# An antibody Fv against a basic surface of an S4 domain protein

The binder covers a largely positive surface of an RNA-binding S4 domain-containing protein from Cyanophyceae. A loop rich in arginine and lysine lies beside a helix that presents a lysine and an isoleucine, with a few acidic residues nearby. Every structure here is a prediction, and every outcome comes from scoring a modelled interface rather than from measurement.

Target sequence: MGLCFPIFLEEKASDNMIKLDQFLKFVGIAPSGGQAKLMIIDGNVKVNGTVETRRGRKLQTTDTVTVDGRTFVVGDVI

Starting Fv: VH: QVQLQESGPGLVKPSQTLSLTCSFSGFSLSTPGSGVGWIRQPSGKGLEWLAHIYHDDLKDYNPSLKSRLTISKDTSKNQVSLKITSVTAADTAVYFCARLNGESESFDSWGQGTLVTVSS VL: DIQMTQSTSSLSASVGDRVTITCRASQSIDDELNWYQQKPGKAVKLLIYWASKLQSGVPSRFSGSGSGTDYTLTISSLQQEDFATYFCQQSWDDPWTFGQGTKLEIK

Modelled complex:
């Protein structure tokens, strides 16, 4: 049995996006926002395999973040 | 030396689309972390952030205006464009473009601004 | 939206004075605060980013401080060319928002 559900597109979902520096705090990699920002600016963080230096980069649930040799899928941890 | 210059129509009639172009030199949108943003200032009023676009085509829009805004870039021409649909007198302002430093999230070099008047 | 409030809209001072301009955010913004200078008919100029970092080419008489919700811009010895309107701006959350400005006038 399959039900067709209406698909709702929400263009206003940007408020639900986590920024890269906030993400590093959330997963416990950075103890503070200041330390998260420094890690990112210094080039120690990758998003989708590419070094990311924008501390306010908004992350999608399908994005990956690599730092300290660990890789996180954003949607798996938030 | 970083320089940005806005160009626009000067006068636009209500309900039309306002098109603005930012031409810049001294930096490239091929550089990681670089971007260009648009800010406006109605006469005698404060500054309002509209949108910005980064080197990798990531875009952020002011949510209250997002349905009327389109930002785009042409990296080879060193240009960024902004369109605002369905303009009203409330869209009368000086429009600035500015270089966005993606690391600091600051507008570190600004154009002189261009006045756009929406005739009522 | 994060509201940025500059409680003083206009401030008068003399050349050589120490001037302090304040800015309050409606929620904590974790030092994601910039200060800009605007003179009529001129391009806006970035002074301070990250609440306290001096932008390249900006005179050292300008400094920024504060944390959380409360931030200040200080001009340690006011010069004739410092007549302008000063805006704070937060980049913590969308939309990026500016304070309404503080106009600095010379007595």
């Amino acid at each position: 049995m399959g039900l067709c559900f209406p698909i709702f597109l929400e263009e206003k979902a940007s408020d639900n996006m986590i920024k890269l520096d906030q993400f590093l705090k959330f997963v416990g990699i950075a103890p503070s926002g200041g330390q998260a920002k420094l890690m990112i600016i210094d080039g120690n963080v990758k998003v989708n395999g590419t070094v990311e230096t924008r501390r306010g980069r908004k992350l999608q649930t399908t994005d990956t973040v690599t730092v300290d040799g660990r890789t996180f899928v954003v949607g798996d941890v938030i | 030396q970083v320089q940005l210059q806005e160009s626009g129509p000067g006068l636009v009639k209500p309900s039309q689309t306002l098109s603005l172009t930012c031409s810049f030199s001294g930096f490239s949108l091929s550089t990681p972390g670089s971007g260009v943003g648009w800010i406006r200032q109605p006469s005698g009023k404060g500054l309002e952030w509209l949108a910005h676009i980064y080197h990798d085509d990531l875009k952020d829009y002011n949510p209250s205006l997002k349905s009327r805004l389109t930002i785009s870039k042409d990296t080879s021409k060193n240009q960024v464009s902004l369109k605002i649909t369905s303009v009203t007198a409330a869209d009368t302002a000086v429009y600035f473009c500015a270089r966005l430093n993606g690391e600091s999230e600051s507008f570190d070099s600004w154009g002189q601004g261009t006045l756009v008047t929406v005739s009522s | 939206d994060i509201q940025m409030t500059q409680s003083t809209s206009s401030l008068s001072a003399s050349v050589g004075d120490r001037v302090t301009i304040t800015c309050r955010a409606s929620q904590s913004i974790d030092d994601e605060l910039n200060w800009y200078q605007q003179k009529p008919g001129k391009a806006v100029k970035l002074l301070i980013y990250w609440a306290s970092k001096l932008q390249s080419g900006v005179p050292s008489r300008f400094s920024g401080s504060g944390s959380g919700t409360d931030y200040t811009l200080t001009i340690s010895s006011l010069q004739q060319e410092d007549f302008a309107t000063y805006f704070c701006q937060q980049s913590w959350d969308d939309p990026w928002t500016f304070g309404q400005g503080t106009k600095l006038e010379i007595k």

HC and LC mark the binder's heavy and light chains, each numbered sequentially rather than by an antibody scheme. In the starting model, HC Asp56 forms a salt bridge with target Arg54, while HC Asp60 and LC Asp94 pair with target Lys58. HC Glu105 and LC Glu32 meet target Arg55, LC Asp30 pairs with target Lys37, and HC Glu103 and LC Trp50 rest against target Ile41.

Each mutant is built from and compared with the working design, the best sequence so far, beginning with the starting Fv.

## CDR-H2 and CDR-L3 at the basic loop

Changing HC aspartate 56 to asparagine and LC aspartate 94 to serine gives a mutant that ranks far worse than the working design. The aspartates form salt bridges with target Arg54 and Lys58, respectively, and with neutral replacements the Fv has no reliable predicted placement. Lost charge pairing is a likely cause, though this mutant cannot separate the substitutions.

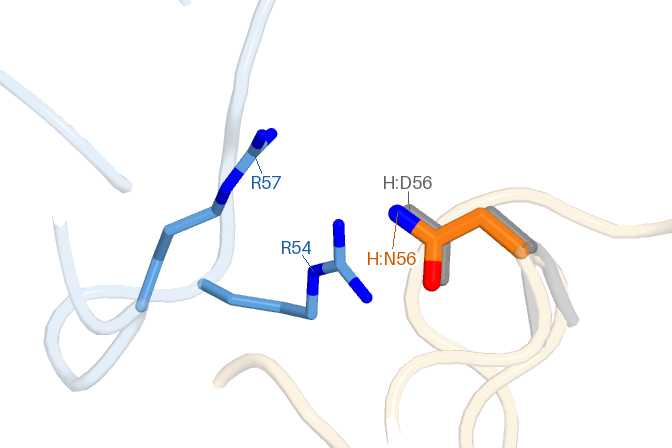
HC aspartate 56 (gray) to asparagine (orange), overlaid on the earlier pose, with target Arg54 and Arg57 in blue. Here and below, any dashes link polar atoms that lie close in one sampled model; the text counts only contacts that most of the models share.

HC aspartate 56 to serine, made alone, scores far below the working design. Serine is shorter and uncharged, so it cannot keep the salt bridge to target Arg54, and the modelled complex is again uncertain. Together, these mutants suggest that the carboxylate at HC position 56 helps anchor the Fv.

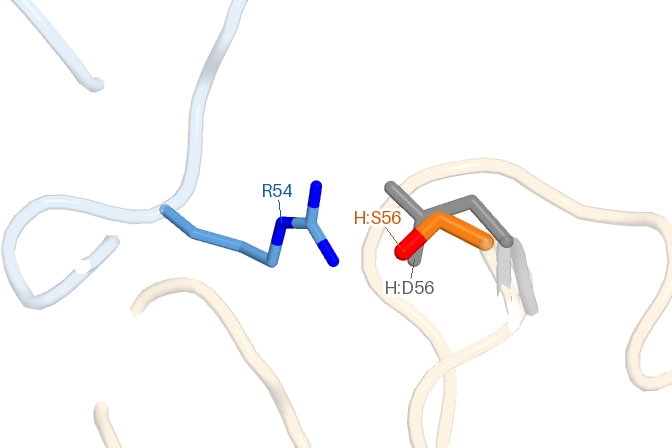
HC aspartate 56 to serine, overlaid on the earlier pose beside target Arg54.

HC leucine 58 to methionine with LC aspartate 94 to glutamate outperforms the working design in silico. The flexible methionine keeps leucine's contact with target Arg57 and also reaches Lys58, while the longer LC acid trades target Lys58 for Lys19.

The Fv shifts: LC Ser91 moves its backbone hydrogen bond from target Lys19 to Arg55, LC Trp92 leaves target Gln22 to lie against Arg55, and LC Asp93 pairs with target Lys19. LC Glu32 also moves away from the like charge of target Asp21. The gain may come from this wider rearrangement, and both substitutions carry forward.

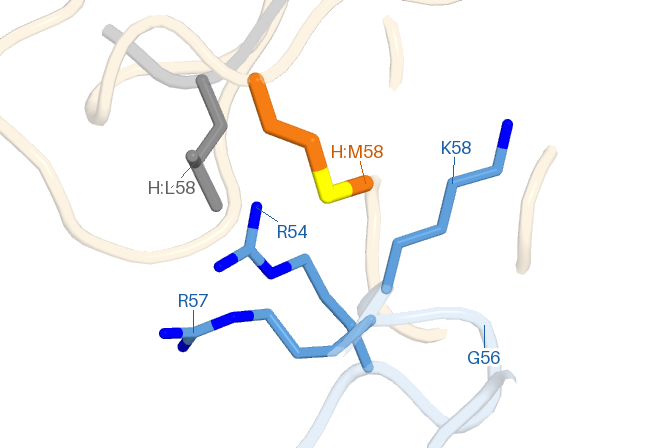
HC leucine 58 to methionine, with target Arg54, Gly56, Arg57 and Lys58.

## CDR-H3 and the loops around target Ile41 and Arg55

HC glutamate 103 to lysine is predicted to be harmful. Both side chains lie against target Ile41 and Thr53, although the pose shifts. Reversing a charge near a basic surface could carry a cost, but the local contacts do not explain the drop.

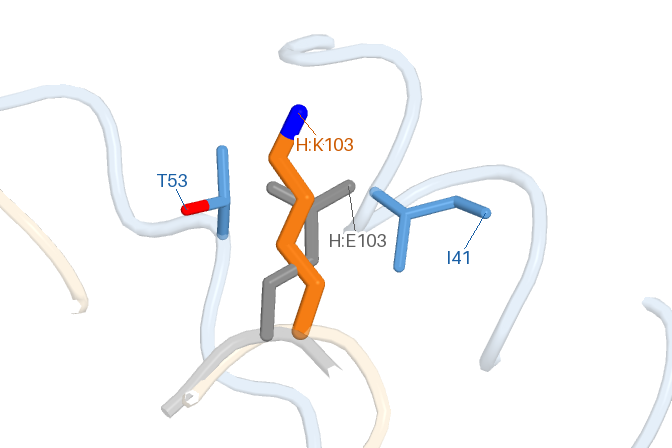
HC glutamate 103 to lysine beside target Ile41 and Thr53.

With HC aspartate 60 to tryptophan and LC tryptophan 50 to methionine, the mutant underperforms by a wide margin in silico. HC Trp60 touches target Lys58 but loses the salt bridge. LC Met50 contacts target Lys37 and Arg55 as well as Ile41, the old ring's partner. The shifted pose gives CDR-H3 new backbone hydrogen bonds, but target Arg55 loses its bond to LC Ser91 and its packing with LC Trp92. Either substitution could be responsible.

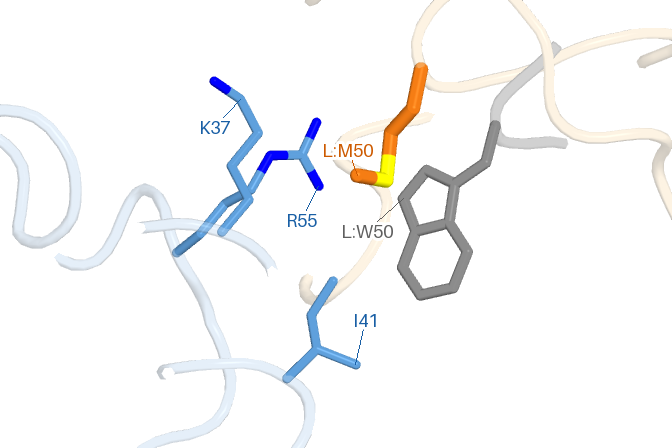
LC tryptophan 50 to methionine, with target Lys37, Ile41 and Arg55.

HC glutamate 103 to tryptophan ranks far worse than the working design. The indole keeps the contacts with target Ile41 and Thr53 and adds a hydrogen bond to the Ile41 backbone. Across the interface, however, LC Asp93 and Glu94 lose their salt bridges to target Lys19. That distant loss may outweigh the local gain.

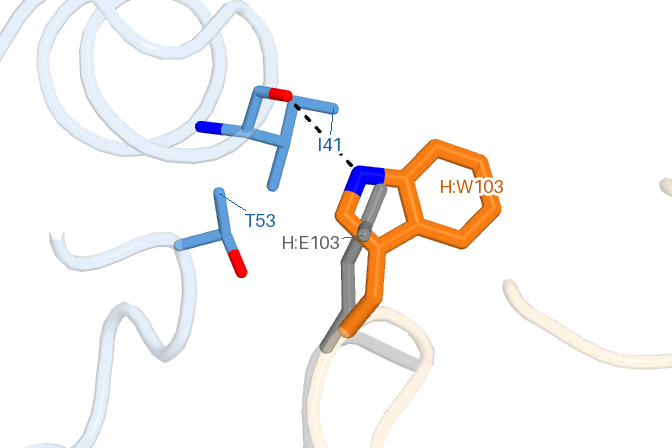
HC glutamate 103 to tryptophan beside target Ile41 and Thr53.

Combining HC glutamate 105 to arginine with LC glutamate 32 to tyrosine is predicted to be very harmful. Both glutamates pair with target Arg55, and LC Glu32 also with target Lys37. The mutant yields no dependable docking arrangement. Removing these acids while placing a positive charge near target Arg55 plausibly turns attraction into repulsion.

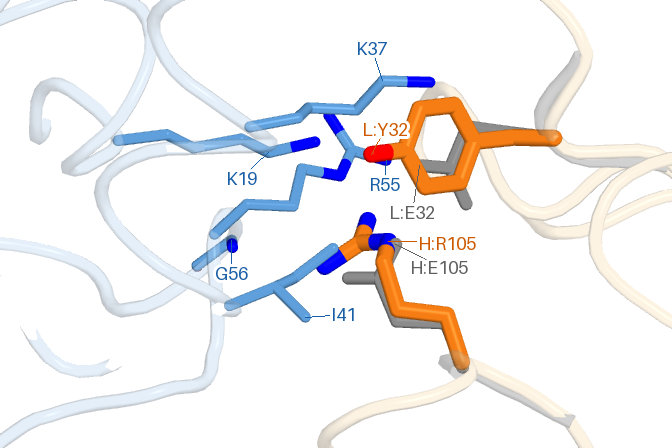
LC glutamate 32 to tyrosine and HC glutamate 105 to arginine, overlaid on the earlier pose with target Lys19, Lys37, Ile41, Arg55 and Gly56.

HC methionine 58 to glutamate plus HC glutamate 103 to alanine scores far below the working design. HC Glu58 only grazes target Lys58, where methionine lies along both Arg57 and Lys58. HC Ala103 keeps target Ile41 but loses Thr53. As the pose shifts, LC Ser91 and Trp92 lose contacts with target Arg55, and LC Glu32 again approaches target Asp21. A new acid near basic residues apparently does not make up for the lost packing.

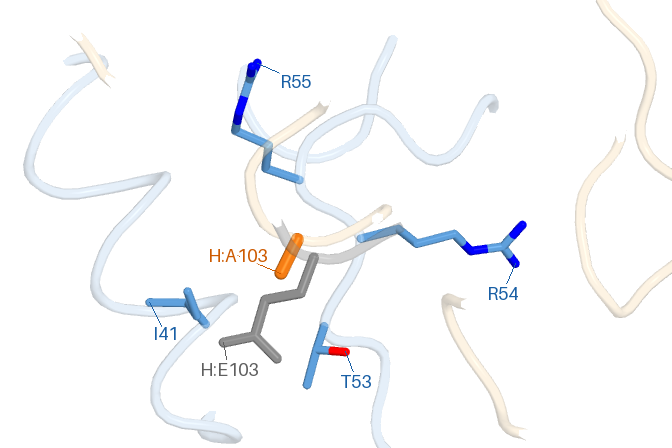
HC glutamate 103 to alanine, with target Ile41, Thr53, Arg54 and Arg55.

## CDR-L1 at the helix and the loops near target Arg54

LC glutamate 32 to isoleucine ranks better than the working design. The salt bridges to target Lys37 and Arg55 disappear, and isoleucine packs against both residues. Lysine and arginine carry their charges on long hydrocarbon stems, which may suit a branched nonpolar neighbour while other binder acids pair with the tips. LC Ile32 joins the working design.

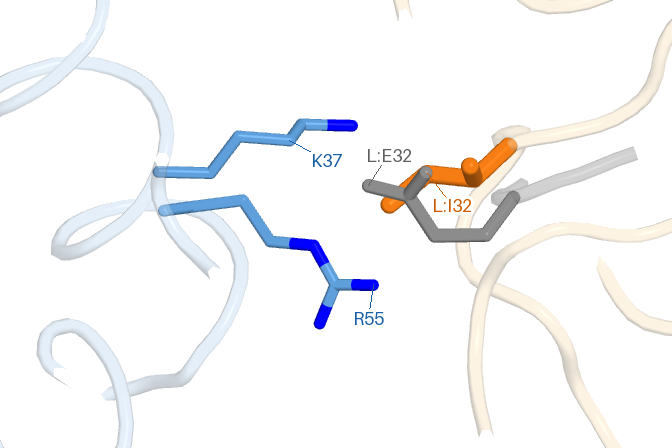
LC glutamate 32 to isoleucine beside target Lys37 and Arg55.

HC glycine 102 to leucine underperforms heavily in silico. Glycine scarcely reaches target Arg54, whereas leucine rests against it, so the contacts alone do not explain the loss. CDR-H3 may need glycine's small size or its unusual backbone freedom.

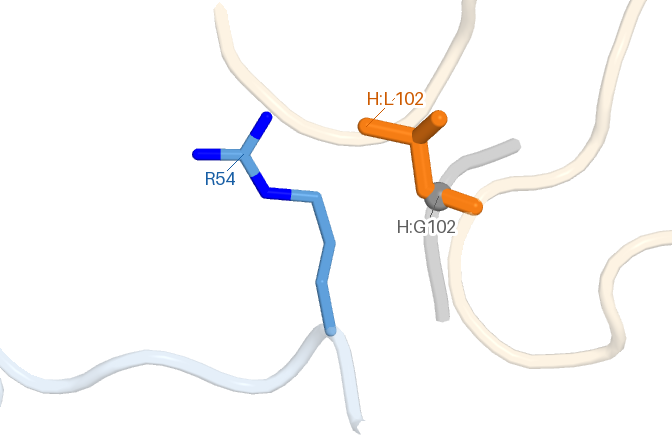
HC glycine 102 to leucine beside target Arg54.

A mutant carrying LC aspartate 30 to leucine and LC serine 91 to arginine ranks far worse. In the working design, LC Asp30 holds target Lys37 through a salt bridge and a backbone hydrogen bond, and LC Ser91 makes a backbone hydrogen bond with target Arg55. The mutant cannot be placed on the target with confidence. The lost acid, a bulky cation beside target Arg55, or both could account for this.

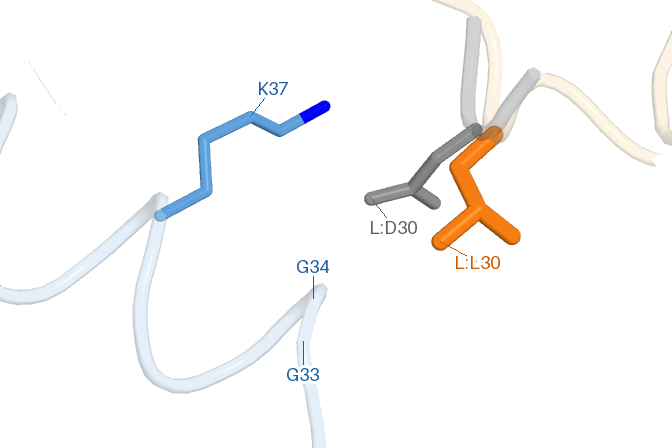
LC aspartate 30 to leucine, overlaid on the earlier pose with target Gly33, Gly34 and Lys37.

HC histidine 55 to tryptophan together with HC glutamate 103 to proline scores below the working design. Tryptophan turns a glancing contact with target Arg54 into packing, and LC Glu94 gains a salt bridge to target Lys58. Proline keeps target Thr53 but gives up Ile41. That loss or a stiffer loop may matter, though the tryptophan could also contribute.

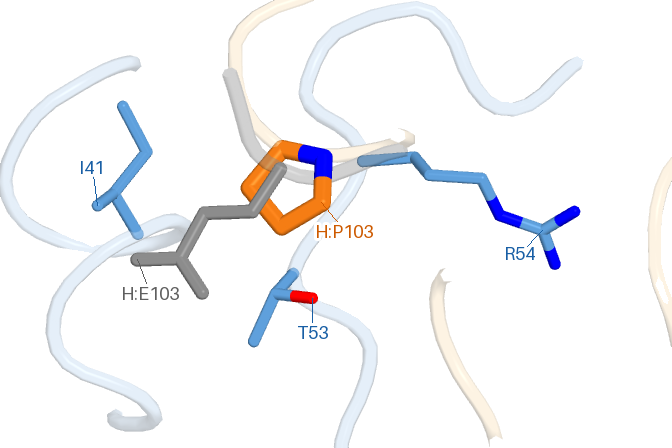
HC glutamate 103 to proline, with target Ile41, Thr53 and Arg54.

Changing HC glycine 33 to tyrosine and LC serine 91 to aspartate is predicted to be strongly harmful. Tyrosine lies against target Arg54, which glycine only brushes, and hydrogen-bonds to the backbone of target Val51. LC Asp91 replaces serine's backbone bond to target Arg55 with a salt bridge and makes a backbone bond with target Lys19.

Further contacts appear elsewhere, but LC Trp92 loses its hold on target Arg55 and LC Asp93 its bridge to target Lys19. Disturbing CDR-L3 may cost more than the additions return.

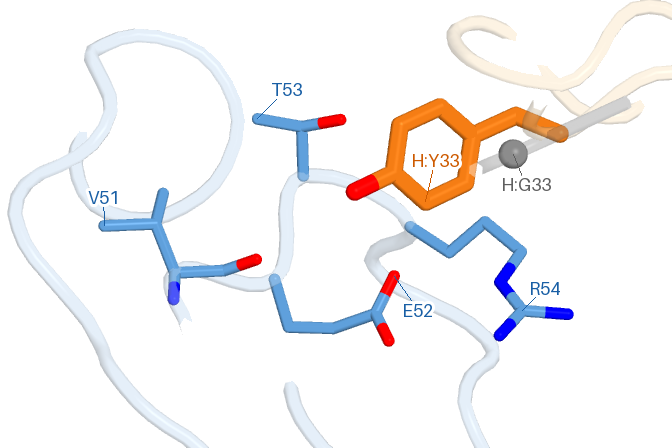
HC glycine 33 to tyrosine, with target Val51, Glu52, Thr53 and Arg54.

## The heavy chain along target Thr53 to Lys58

HC glycine 102 to glutamate scores far below the working design. The new side chain packs against target Arg54 without forming a salt bridge, and HC Glu105 gains packing with target Arg55. Since an acid fares poorly here just as leucine does, the likelier problem is the loss of glycine itself.

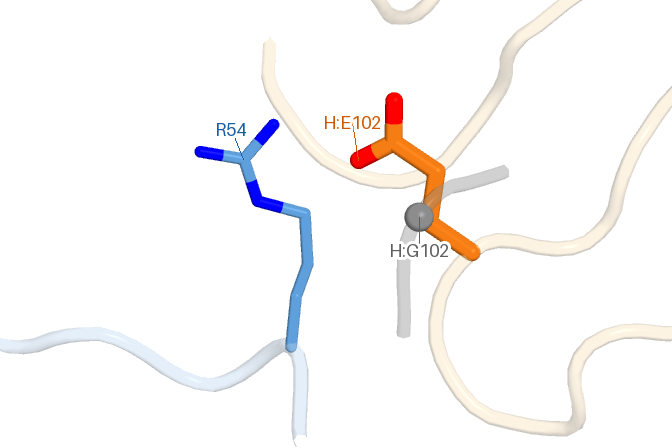
HC glycine 102 to glutamate beside target Arg54.

HC aspartate 60 to serine with HC glutamate 103 to lysine is predicted to be helpful. Serine exchanges the salt bridge to target Lys58 for a hydrogen bond. That target lysine also gains a backbone hydrogen bond with HC Lys59 and a salt bridge with LC Glu94, which leaves target Lys19. HC Lys103 keeps the packing against target Ile41 and Thr53 and adds a hydrogen bond to the Ile41 backbone.

HC Lys103 alone ranks worse in an earlier background, so its effect may depend on HC Ser60 or LC Ile32, or the serine may supply the gain. Both substitutions carry forward.

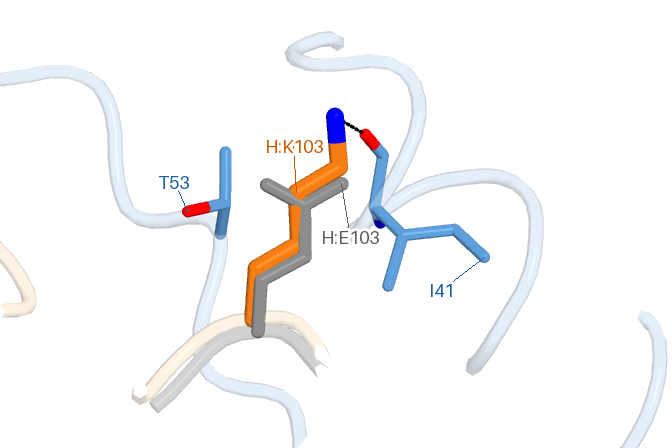
HC glutamate 103 to lysine, with target Ile41 and Thr53.

The pairing of HC glycine 102 to arginine and LC isoleucine 32 to aspartate greatly underperforms the working design in silico. Glycine lightly touches target Thr53 and Arg54, and isoleucine lies against target Lys37 and Arg55. Without them, no trustworthy pose emerges. Replacing this glycine may be enough to explain the result, though the short aspartate probably also sacrifices nonpolar contact.

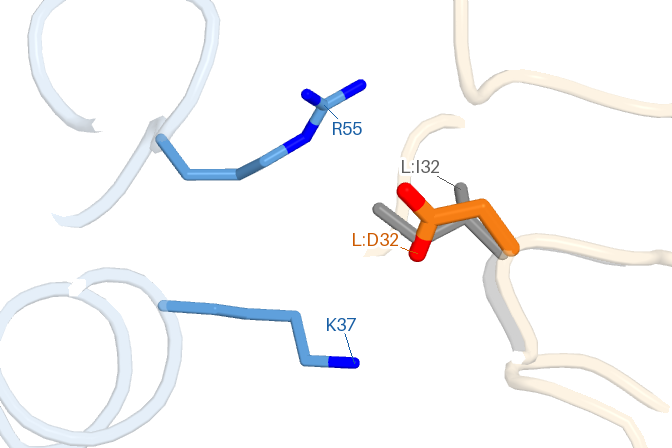
LC isoleucine 32 to aspartate, overlaid on the earlier pose with target Lys37 and Arg55.

HC histidine 55 to tryptophan with LC aspartate 31 to glutamine ranks worse than the working design. Tryptophan again makes fuller contact with target Arg54, while glutamine loses aspartate's marginal touch on target Lys37 and finds no stable partner. Both mutants containing HC Trp55 lose ground, but neither isolates it, and removing a negative charge may also count here.

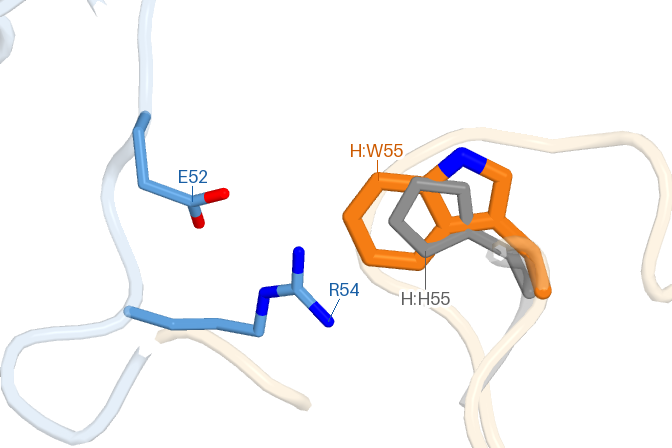
HC histidine 55 to tryptophan beside target Glu52 and Arg54.

## The whole interface

The best design carries HC Met58, Ser60 and Lys103 with LC Ile32 and Glu94. It ranks far better than the starting Fv, and its interface is predicted with confidence.

Final Fv: VH: QVQLQESGPGLVKPSQTLSLTCSFSGFSLSTPGSGVGWIRQPSGKGLEWLAHIYHDDMKSYNPSLKSRLTISKDTSKNQVSLKITSVTAADTAVYFCARLNGKSESFDSWGQGTLVTVSS VL: DIQMTQSTSSLSASVGDRVTITCRASQSIDDILNWYQQKPGKAVKLLIYWASKLQSGVPSRFSGSGSGTDYTLTISSLQQEDFATYFCQQSWDEPWTFGQGTKLEIK

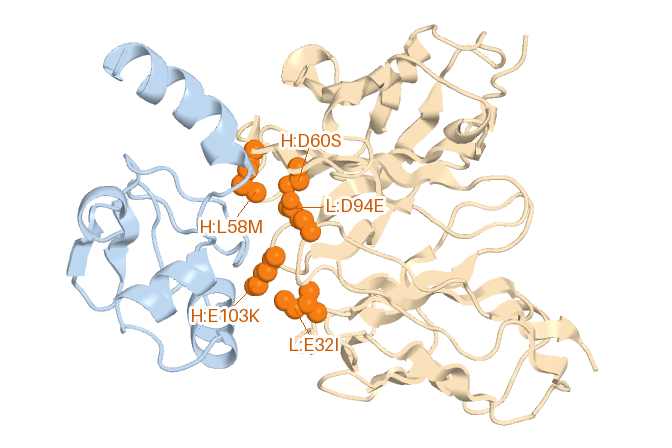
The final complex, with the target in pale blue, the binder in pale orange and side chains that differ from the start as orange spheres.

The predictions favor a binder whose acids meet particular basic residues: HC Asp56 at target Arg54, HC Glu105 at target Arg55, LC Asp30 at target Lys37, LC Asp93 at target Lys19 and LC Glu94 at target Lys58. The evidence is clearest for HC Asp56, the only one of these replaced on its own.

Among those charges, the models favor nonpolar packing, with LC Ile32 against target Lys37 and Arg55, HC Met58 along target Arg57 and Lys58, and HC Tyr54, LC Trp50 and LC Trp92 on target Arg54, Ile41 and Arg55, respectively. A long, flexible side chain at HC position 103 spans target Ile41 and Thr53, and lysine is favored there in combination with the small, polar HC Ser60.

The predictions argue against replacing HC Gly102, neutralizing HC Asp56 or putting tryptophan at HC position 103. Less directly, they disfavor adding arginine near target Arg55 and disturbing the contacts that LC Ser91 and Trp92 make with it. Extra bulk around target Arg54 adds contact, yet every mutant that supplies it ranks worse.